# Fitting an antibody to a cyanobacterial CobW C-terminal domain-containing protein

This site posed a problem of mixed chemistry. The target, a CobW C-terminal domain-containing protein from Cyanobacteriota, offered a proline-rich loop, strands bearing tryptophan and methionine, and helices where arginines stood near aliphatic side chains. A binder had to accommodate both greasy and charged surface within one footprint.

Target sequence (possibly one domain of the protein): MTGEYNTLLPTQQNEKAQIWIIGTREQVVHLINECYVKRLASDRAKFTPIVPAPFATGKVMTVLMR

Starting antibody Fv: VH: QVQLVQSGAEVKKPGSSVKVSCKASGGSSITLVISWVRQAPGQGLEWMGWILPALGIANYAQKFQGRVIITADESSNTAYMELNSLKSEDTAVYYCAKIVQDFDPDDPNDLALFLDIWGQGTMVTVSS VL: DIVLTQTPLSLPVSLGDQASISCRSSQSLLDSNGYTYLHWYLQKPGQSPKLLIYKVSNRASGVPDRFSGSGSGTDFTLKISRVEAEDLGVYFCSQIDETTITTFGAGTKLELK

Structure prediction before any mutation:
Amino acid sequence: MTGEYNTLLPTQQNEKAQIWIIGTREQVVHLINECYVKRLASDRAKFTPIVPAPFATGKVMTVLMR
Amino acid sequence: QVQLVQSGAEVKKPGSSVKVSCKASGGSSITLVISWVRQAPGQGLEWMGWILPALGIANYAQKFQGRVIITADESSNTAYMELNSLKSEDTAVYYCAKIVQDFDPDDPNDLALFLDIWGQGTMVTVSS
Amino acid sequence: DIVLTQTPLSLPVSLGDQASISCRSSQSLLDSNGYTYLHWYLQKPGQSPKLLIYKVSNRASGVPDRFSGSGSGTDFTLKISRVEAEDLGVYFCSQIDETTITTFGAGTKLELK
Repeated sequence: MTGEYNTLLPTQQNEKAQIWIIGTREQVVHLINECYVKRLASDRAKFTPIVPAPFATGKVMTVLMR
Repeated sequence: QVQLVQSGAEVKKPGSSVKVSCKASGGSSITLVISWVRQAPGQGLEWMGWILPALGIANYAQKFQGRVIITADESSNTAYMELNSLKSEDTAVYYCAKIVQDFDPDDPNDLALFLDIWGQGTMVTVSS
Repeated sequence: DIVLTQTPLSLPVSLGDQASISCRSSQSLLDSNGYTYLHWYLQKPGQSPKLLIYKVSNRASGVPDRFSGSGSGTDFTLKISRVEAEDLGVYFCSQIDETTITTFGAGTKLELK
């Protein structure tokens, strides 16, 4: 059973804006901290764990849901 | 606190498939990343892959690539692991577990990943 | 791939003993930023594994201070200063690095003599 990349989007019934940060680990960490300092996130734990981005070889990703 | 509850034990014949569920409850599941790990009787732990259920993004251990499919249903907060072309050596307890990222407030570059909360396990027995 | 080798595989003890469990990595776990993400889990009989120690030496929430972790590079140790009955089970070392590839040691069974 294979999924299409369309299954990567959130469900329509739970629509929150998503902030995706994709890049090198250093870039992702920097932007998480900048979002925290600039109060886009009240807590850095609001971001998903940093994981490899399977669709972007060699990069990592995190997501904040608003 | 998040709790992970798995589907019940299964007995399968070689060549068939199994689909194990892992339902998250007891908190916000938006930031969950769920890892799947199996343990053959009397043996150690073997990582199979993970999924970010809110987005349906999955990644697989190389050994299982092509045989395992990890999916999620965000509306029910449930992750699934399907293992195809079962063999007797696939007899194991299958666990789901939550990946946690520990964020050090004094060193933002020190980001540990570990498996904090585990499901109760699902025994899958493959026999003729 | 990283291989984690635990010794001993079986560790018979009496209650109140000190116990020491070794985990050796096939390659250094010191990452390019100077961090080491070696963890320990306890699996009690009939239960799922539970996190005990993370980042070599940090106790997880609710873990008594009789448990301590140490080590660097390729050699890591879990110590239990005074073994209690609730400590019996199988101990696994594990690593998850920034690539999220997860490996486990084969386990050390802590059991009564």

Nothing was measured in a lab, and every structure and outcome was a computed prediction. H: and L: mark the binder's heavy and light chains, numbered sequentially rather than by an antibody scheme. Residues without a prefix belong to the target. A script chose the edits and applied them to the incumbent, the best design so far.

## The CDR3 loops, the proline-rich loop and Arg25

Design 1 made H:p.Gln101Leu/L:p.Asn33Asp in the binder, which weakened predicted binding. In CDR-H3, H:Gln101 had rested against Pro49 and Ile50 and hydrogen-bonded to the Ile50 backbone, while H:Gln101's partner in this design, L:Asn33 of CDR-L1, had only grazed Arg25. The edited complex could not be modelled reliably, so the new contacts were unknown. A leucine side chain cannot make that hydrogen bond, a plausible cost, but neither edit was tested alone. The starting design remained the incumbent.

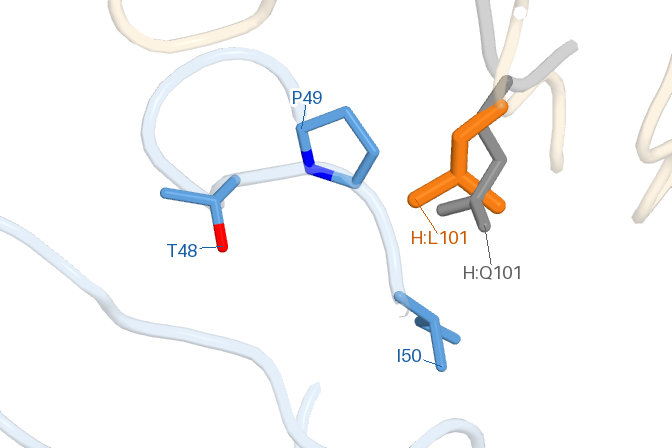
H:p.Gln101Leu beside Thr48, Pro49 and Ile50, with the old side chain in gray, the new one in orange and target residues in blue. These views use one predicted model apiece and draw its polar contacts as dashes; the text follows the consensus of the predictions, so the two can differ.

Design 2 was L:p.Glu98Gln, and what it did, basically, was boost predicted binding. This CDR-L3 position lay against Arg25, on a target helix, both before and after. Glutamate beside arginine looks attractive, but the model had shown packing without a salt bridge. A neutral amide may have kept that packing while costing less to strip of water. The edit was carried forward.

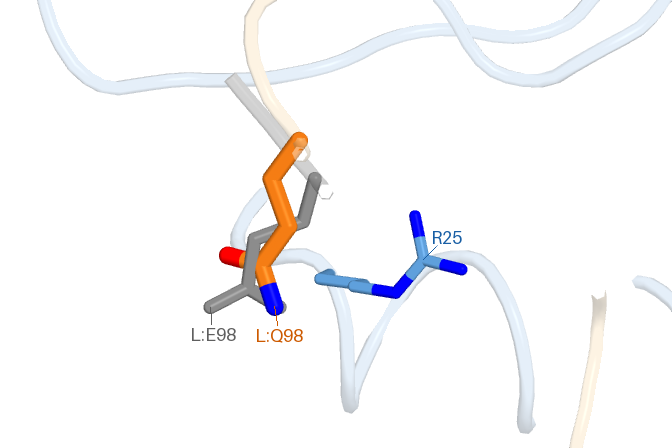
L:p.Glu98Gln beside the target's Arg25.

In design 3, swapping in H:p.Pro105Glu left an about equally good predicted binder. Neither side chain at this CDR-H3 position touched the target consistently. Elsewhere, H:Leu111 lost its contact with Val29, apparently at little cost. The incumbent stayed.

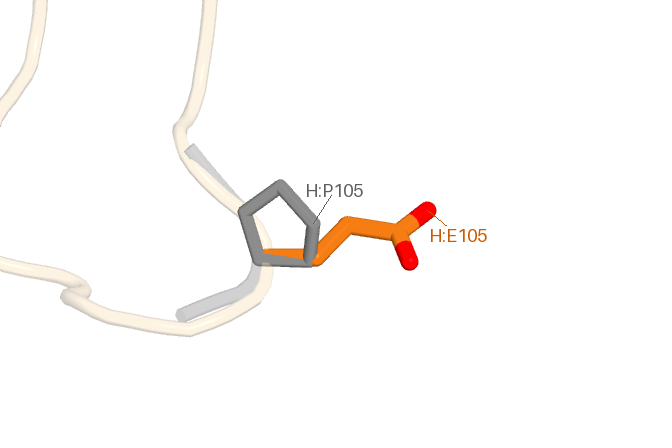
H:p.Pro105Glu, with no target residue near enough to draw.

## CDR-H1 and CDR-H2 along the strands

Against the incumbent, design 4, H:p.Ile30Met/H:p.Leu52Phe/H:p.Gly56Tyr/H:p.Ala58Gly, was predicted to be a poorer binder. In CDR-H2, H:Phe52 kept Thr48 and added Val63, and H:Tyr56 settled against Thr7, which the glycine had only brushed. H:Gly58, like the alanine, made no stable contact. In CDR-H1, however, H:Met30 hardly reached Met65, where the isoleucine had packed, and H:Thr31 lost Lys46 and Phe47. Those losses may have outweighed the new aromatic contacts, though no single edit could be blamed. All were dropped.

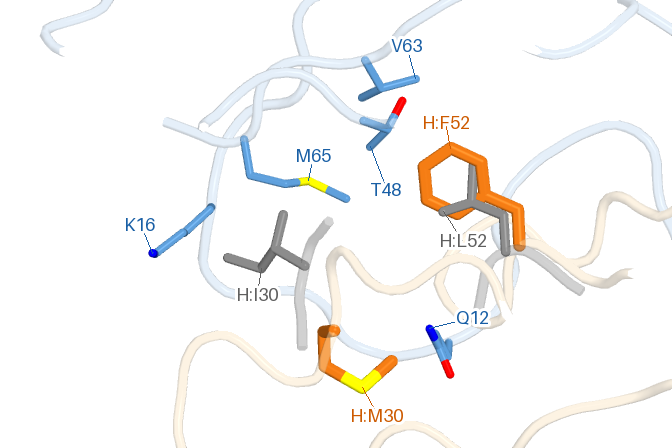
H:p.Ile30Met/H:p.Leu52Phe among the target's Gln12, Lys16, Thr48, Val63 and Met65.

## The helical face and Val51

Taken on its own, H:p.Phe103Gln, design 5, appeared to disfavor binding in the model. The CDR-H3 phenylalanine had spanned Ile32 and Arg44, both helical residues, whereas glutamine reached only Arg44. An aromatic ring can cover an aliphatic side chain and lie along an arginine at once, so uncovering Ile32 was the likely cost. The edit was not kept.

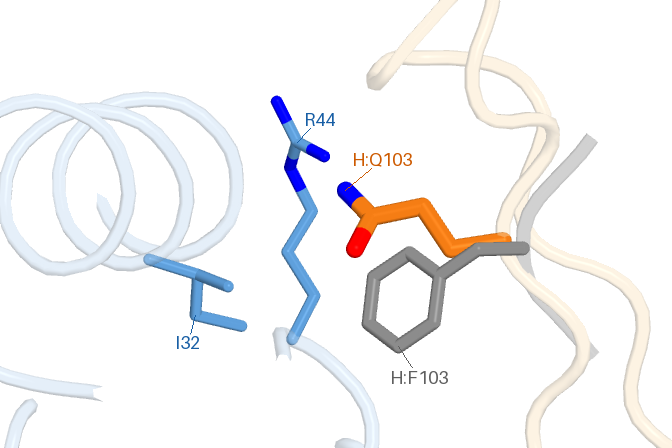
H:p.Phe103Gln facing the target's Ile32 and Arg44.

Design 6, H:p.Asp102Tyr/L:p.Thr100Leu, was worth a look because it improved predicted binding. In CDR-L3, L:Thr100 had touched Val51 and Pro52. With the binder now seated differently, L:Leu100 lay on Val51, L:Thr99 took over Pro52, and H:Ile57 left Met61. Leucine is a natural partner for a valine, but it could not take sole credit. Although neither H:Asp102 nor H:Tyr102 held a steady contact, that change might have influenced the shape of CDR-H3. Both edits entered the incumbent.

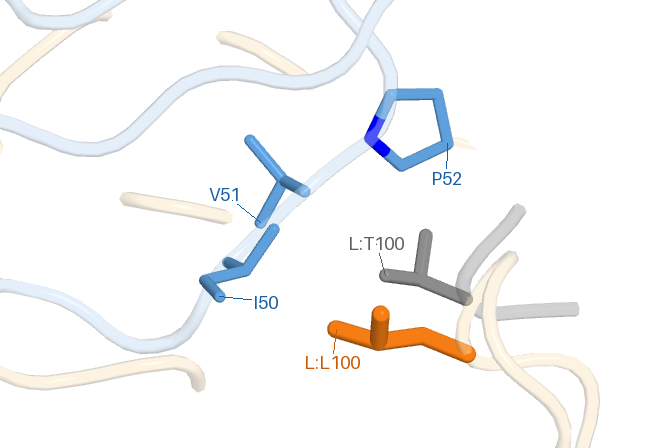
L:p.Thr100Leu next to the target's Ile50, Val51 and Pro52.

Design 7 put H:p.Leu111Phe in the binder and weakened modelled binding. This CDR-H3 leucine had sat on Val29, but the ring lay against Arg25 instead. The binder moved, bringing H:Ile57 onto Tyr5 and giving Asn6 hydrogen bonds with H:Tyr60 and the H:Ile70 backbone, while H:Thr31 lost Lys46. The ring may have been too bulky for the spot by Val29, and the added contacts did not compensate. Leucine stayed.

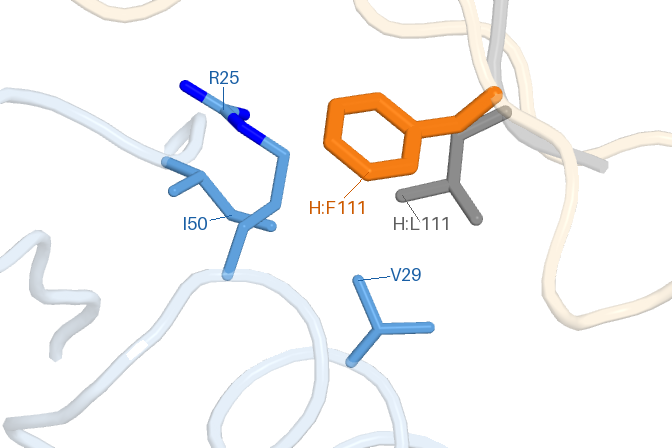
H:p.Leu111Phe near the target's Arg25, Val29 and Ile50.

What H:p.Phe103His/H:p.Leu113Ala did in design 8 was reduce predicted binding. Histidine, like glutamine earlier, kept Arg44 but missed Ile32. Further along CDR-H3, H:Ala113 gave up the leucine's faint contact with Pro49. In the altered pose, H:Leu111 gained Arg25 and Ile50, and L:Gln98 hydrogen-bonded to Arg25, but the H:Pro108 backbone lost its bond to Asn33. Ile32 was again a reasonable suspect, though the second edit clouded the comparison. Neither was kept.

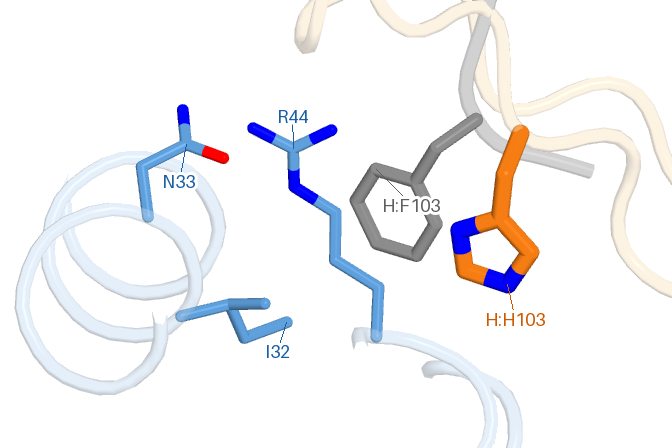
H:p.Phe103His with the target's Ile32, Asn33 and Arg44.

## CDR-H2 at Met65

In design 9, swapping in H:p.Ala54Ile produced a stronger predicted binder. Alanine had only skimmed the strand residues Leu8 and Met65, while isoleucine packed against Met65. The larger aliphatic group probably filled spare room beside the flexible, nonpolar methionine. H:Thr31 lost contact with Lys46, but the design still became the incumbent.

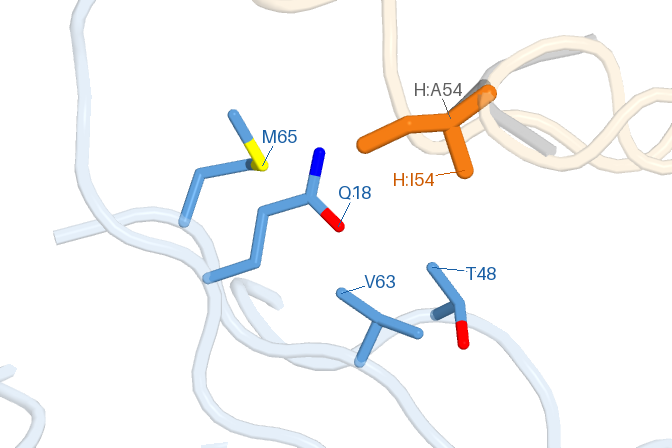
H:p.Ala54Ile among the target's Gln18, Thr48, Val63 and Met65.

## Between Val51 and Arg25

Against the incumbent, design 10, H:p.Ile54Ala/H:p.Tyr102Asp/H:p.Ala112Ser/L:p.Leu100Asn, was predicted to be a far poorer binder. H:Ala54 only brushed Gln13 and Met65. L:Asn100 traded the Val51 packing for hydrogen bonds to Arg25 and the Ile50 backbone. Neither edited CDR-H3 position had a stable contact before or after. As the binder moved, H:Pro108 gained packing with Asn33, but H:Leu55 left Met61, H:Leu111 left Val29 and L:Gln98 left Arg25. The new polar bonds seemed a poor exchange for nonpolar packing, although the loss could not be divided among the edits. The set was discarded.

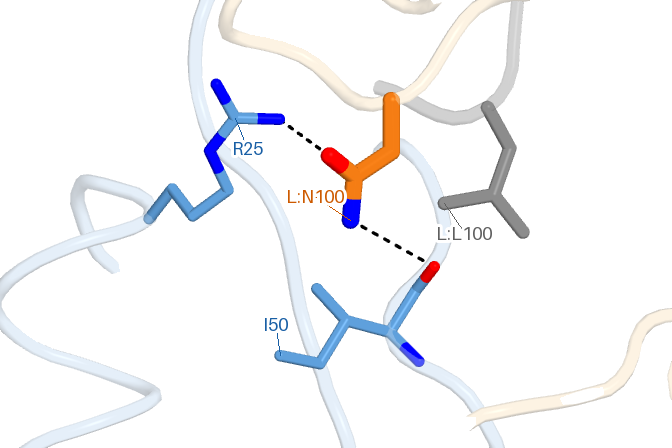
L:p.Leu100Asn by the target's Arg25 and Ile50, with the old binder overlaid on the new pose.

Taken on its own, L:p.Leu100Glu, design 11, appeared to disfavor modelled binding severely. Its contacts looked appealing, since glutamate kept Val51, added Pro52 and formed a salt bridge with Arg25. H:Gln101 even gained a hydrogen bond to the Thr48 backbone. Yet the pose changed, separating H:Leu55 from Met61, L:Gln98 from Arg25 and L:Thr99 from Pro52. The salt bridge probably could not repay both that disruption and the cost of placing a carboxylate against a nonpolar loop. The incumbent stood.

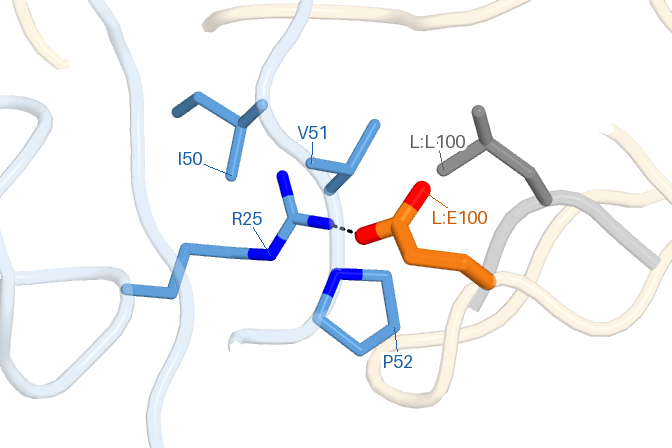
L:p.Leu100Glu with the target's Arg25, Ile50, Val51 and Pro52.

Design 12, H:p.Leu52Glu/L:p.Leu100Ile, was worth a look because it greatly impaired predicted binding. L:Ile100 preserved the Val51 contact. In CDR-H2, H:Leu52 had been lying on Thr48 and Val51, and glutamate scarcely reached either. The charge was therefore the likelier culprit, although an effect of isoleucine's different branching could not be excluded. Both edits were dropped.

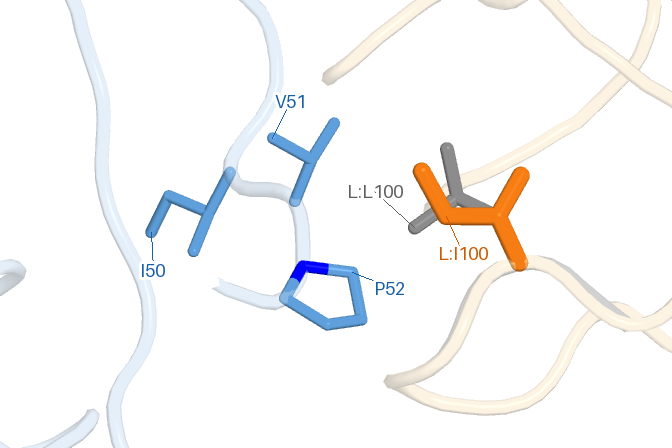
L:p.Leu100Ile beside the target's Ile50, Val51 and Pro52.

## The Arg44 side and the Trp20 side

Design 13 introduced H:p.Phe103Glu into the binder, which sharply weakened predicted binding. Glutamate lost Ile32 and lay against Arg44 without forming a salt bridge. The binder shifted, adding contacts from H:Ile57 to Tyr5 and from H:Pro108 to Asn33. The drop exceeded that seen with glutamine on an earlier incumbent, suggesting a penalty for the charge on top of the lost ring. The edit was rejected.

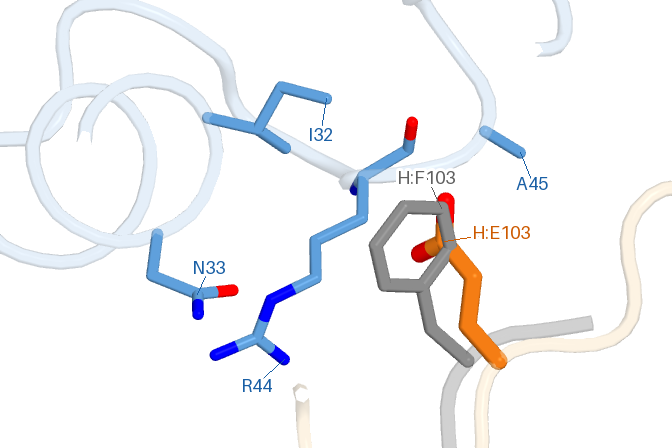
H:p.Phe103Glu near the target's Ile32, Asn33, Arg44 and Ala45.

Design 14 was H:p.Ser29Ile/H:p.Leu55Ala/H:p.Phe103Gln/H:p.Pro105Glu, and what it did was boost predicted binding. H:Ile29 in CDR-H1, like the serine, had no lasting contact. H:Ala55 in CDR-H2 kept Trp20 and Met61 but gave up Val63. H:Gln103 again held Arg44 without Ile32, and H:Glu105 grazed Arg44 as the proline had. In a changed pose, H:Pro108 exchanged its backbone hydrogen bond to Asn33 for packing, and H:Thr31 lost Thr48.

These contacts did not explain the gain. Tested singly on an earlier incumbent, H:p.Phe103Gln had been unfavorable and H:p.Pro105Glu about neutral, so either the other edits outweighed them or their effects depended on context. All four were carried forward.

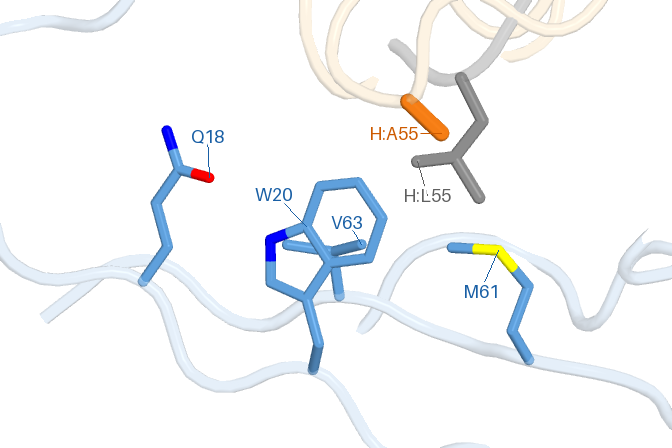
H:p.Leu55Ala among the target's Gln18, Trp20, Met61 and Val63.

## The Asn6 strand and the proline-rich loop

In design 15, swapping in H:p.Leu52Val/H:p.Pro53Leu/H:p.Ala58Leu/H:p.Leu111Val left a much weaker predicted binder. The shorter H:Val52 lost Thr48 and only skimmed Val51, and H:Leu53 lost the proline's light touch on Pro10. H:Leu58 lacked the backbone-to-backbone hydrogen bond that alanine had been making with Asn6. H:Val111 remained marginal at Arg25 and Val29 and no longer reached Ile50, while H:Thr31 regained Thr48. A disturbed CDR-H2 was the plausible cause, though no edit was isolated. None was kept.

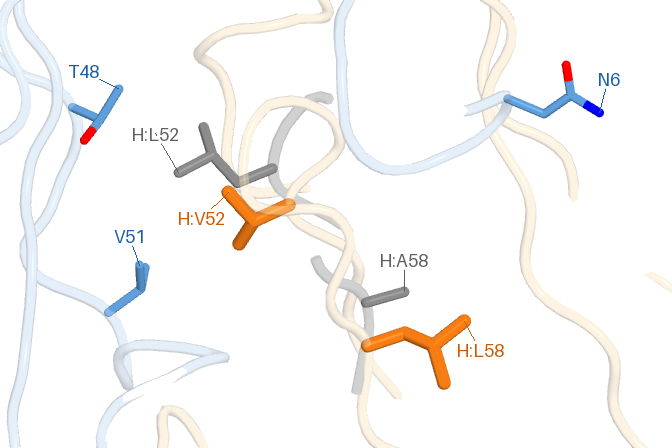
H:p.Leu52Val/H:p.Ala58Leu with the target's Asn6, Thr48 and Val51.

Against the incumbent, design 16, L:p.Thr99Lys, was predicted to leave binding essentially unchanged. Both side chains at this CDR-L3 position rested on Pro52, so lysine's methylene groups presumably substituted for threonine's surface. The incumbent was retained.

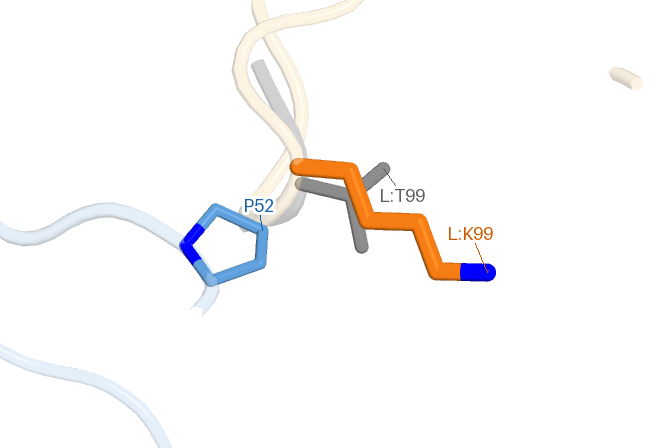
L:p.Thr99Lys against the target's Pro52.

## The whole interface

The best design overall was design 14, predicted to bind far better than the start, with a confidently modelled interface. It carried H:p.Ser29Ile/H:p.Ala54Ile/H:p.Leu55Ala/H:p.Asp102Tyr/H:p.Phe103Gln/H:p.Pro105Glu and L:p.Glu98Gln/L:p.Thr100Leu.

Final sequence: VH: QVQLVQSGAEVKKPGSSVKVSCKASGGSIITLVISWVRQAPGQGLEWMGWILPIAGIANYAQKFQGRVIITADESSNTAYMELNSLKSEDTAVYYCAKIVQYQDEDDPNDLALFLDIWGQGTMVTVSS VL: DIVLTQTPLSLPVSLGDQASISCRSSQSLLDSNGYTYLHWYLQKPGQSPKLLIYKVSNRASGVPDRFSGSGSGTDFTLKISRVEAEDLGVYFCSQIDQTLITTFGAGTKLELK

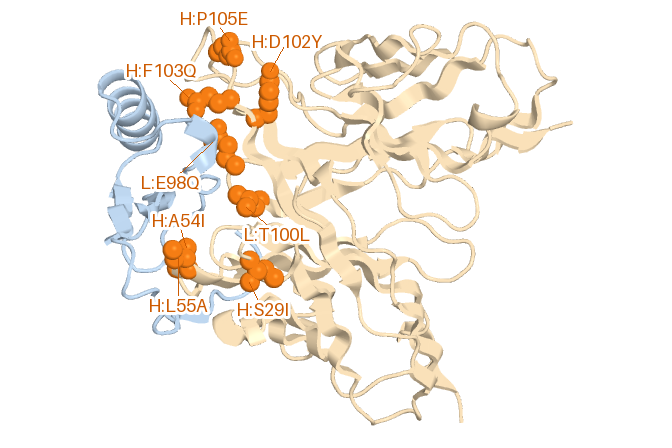
The final complex, with the target in pale blue, the binder in pale orange and side chains that differ from the start as orange spheres.

The predictions favored aliphatic side chains on the target's nonpolar patches: H:Ile54 on Met65, H:Leu52 on Thr48 and Val51, and L:Leu100 on Val51. Around these, H:Ile30 and H:Thr31 also met Met65, H:Trp50 covered Tyr5, Val51 and Pro52, and the small H:Ala55 sufficed at Trp20 and Met61. Much of the hydrogen bonding went to the target's backbone, from the H:Gln101 side chain to Ile50 and from the main chain of H:Gly56 and H:Ala58 to Leu8 and Asn6.

Beside the arginines, the predictions favored neutral partners, with L:Gln98 at Arg25. At Ile32 and Arg44, H:Phe103 beat each single replacement tried, although H:Gln103 served within the final combination. The changes to avoid were a bulky ring in place of H:Leu111, edit sets that loosened CDR-H2, and above all glutamate in place of a packed hydrophobic residue, even where it could form a salt bridge.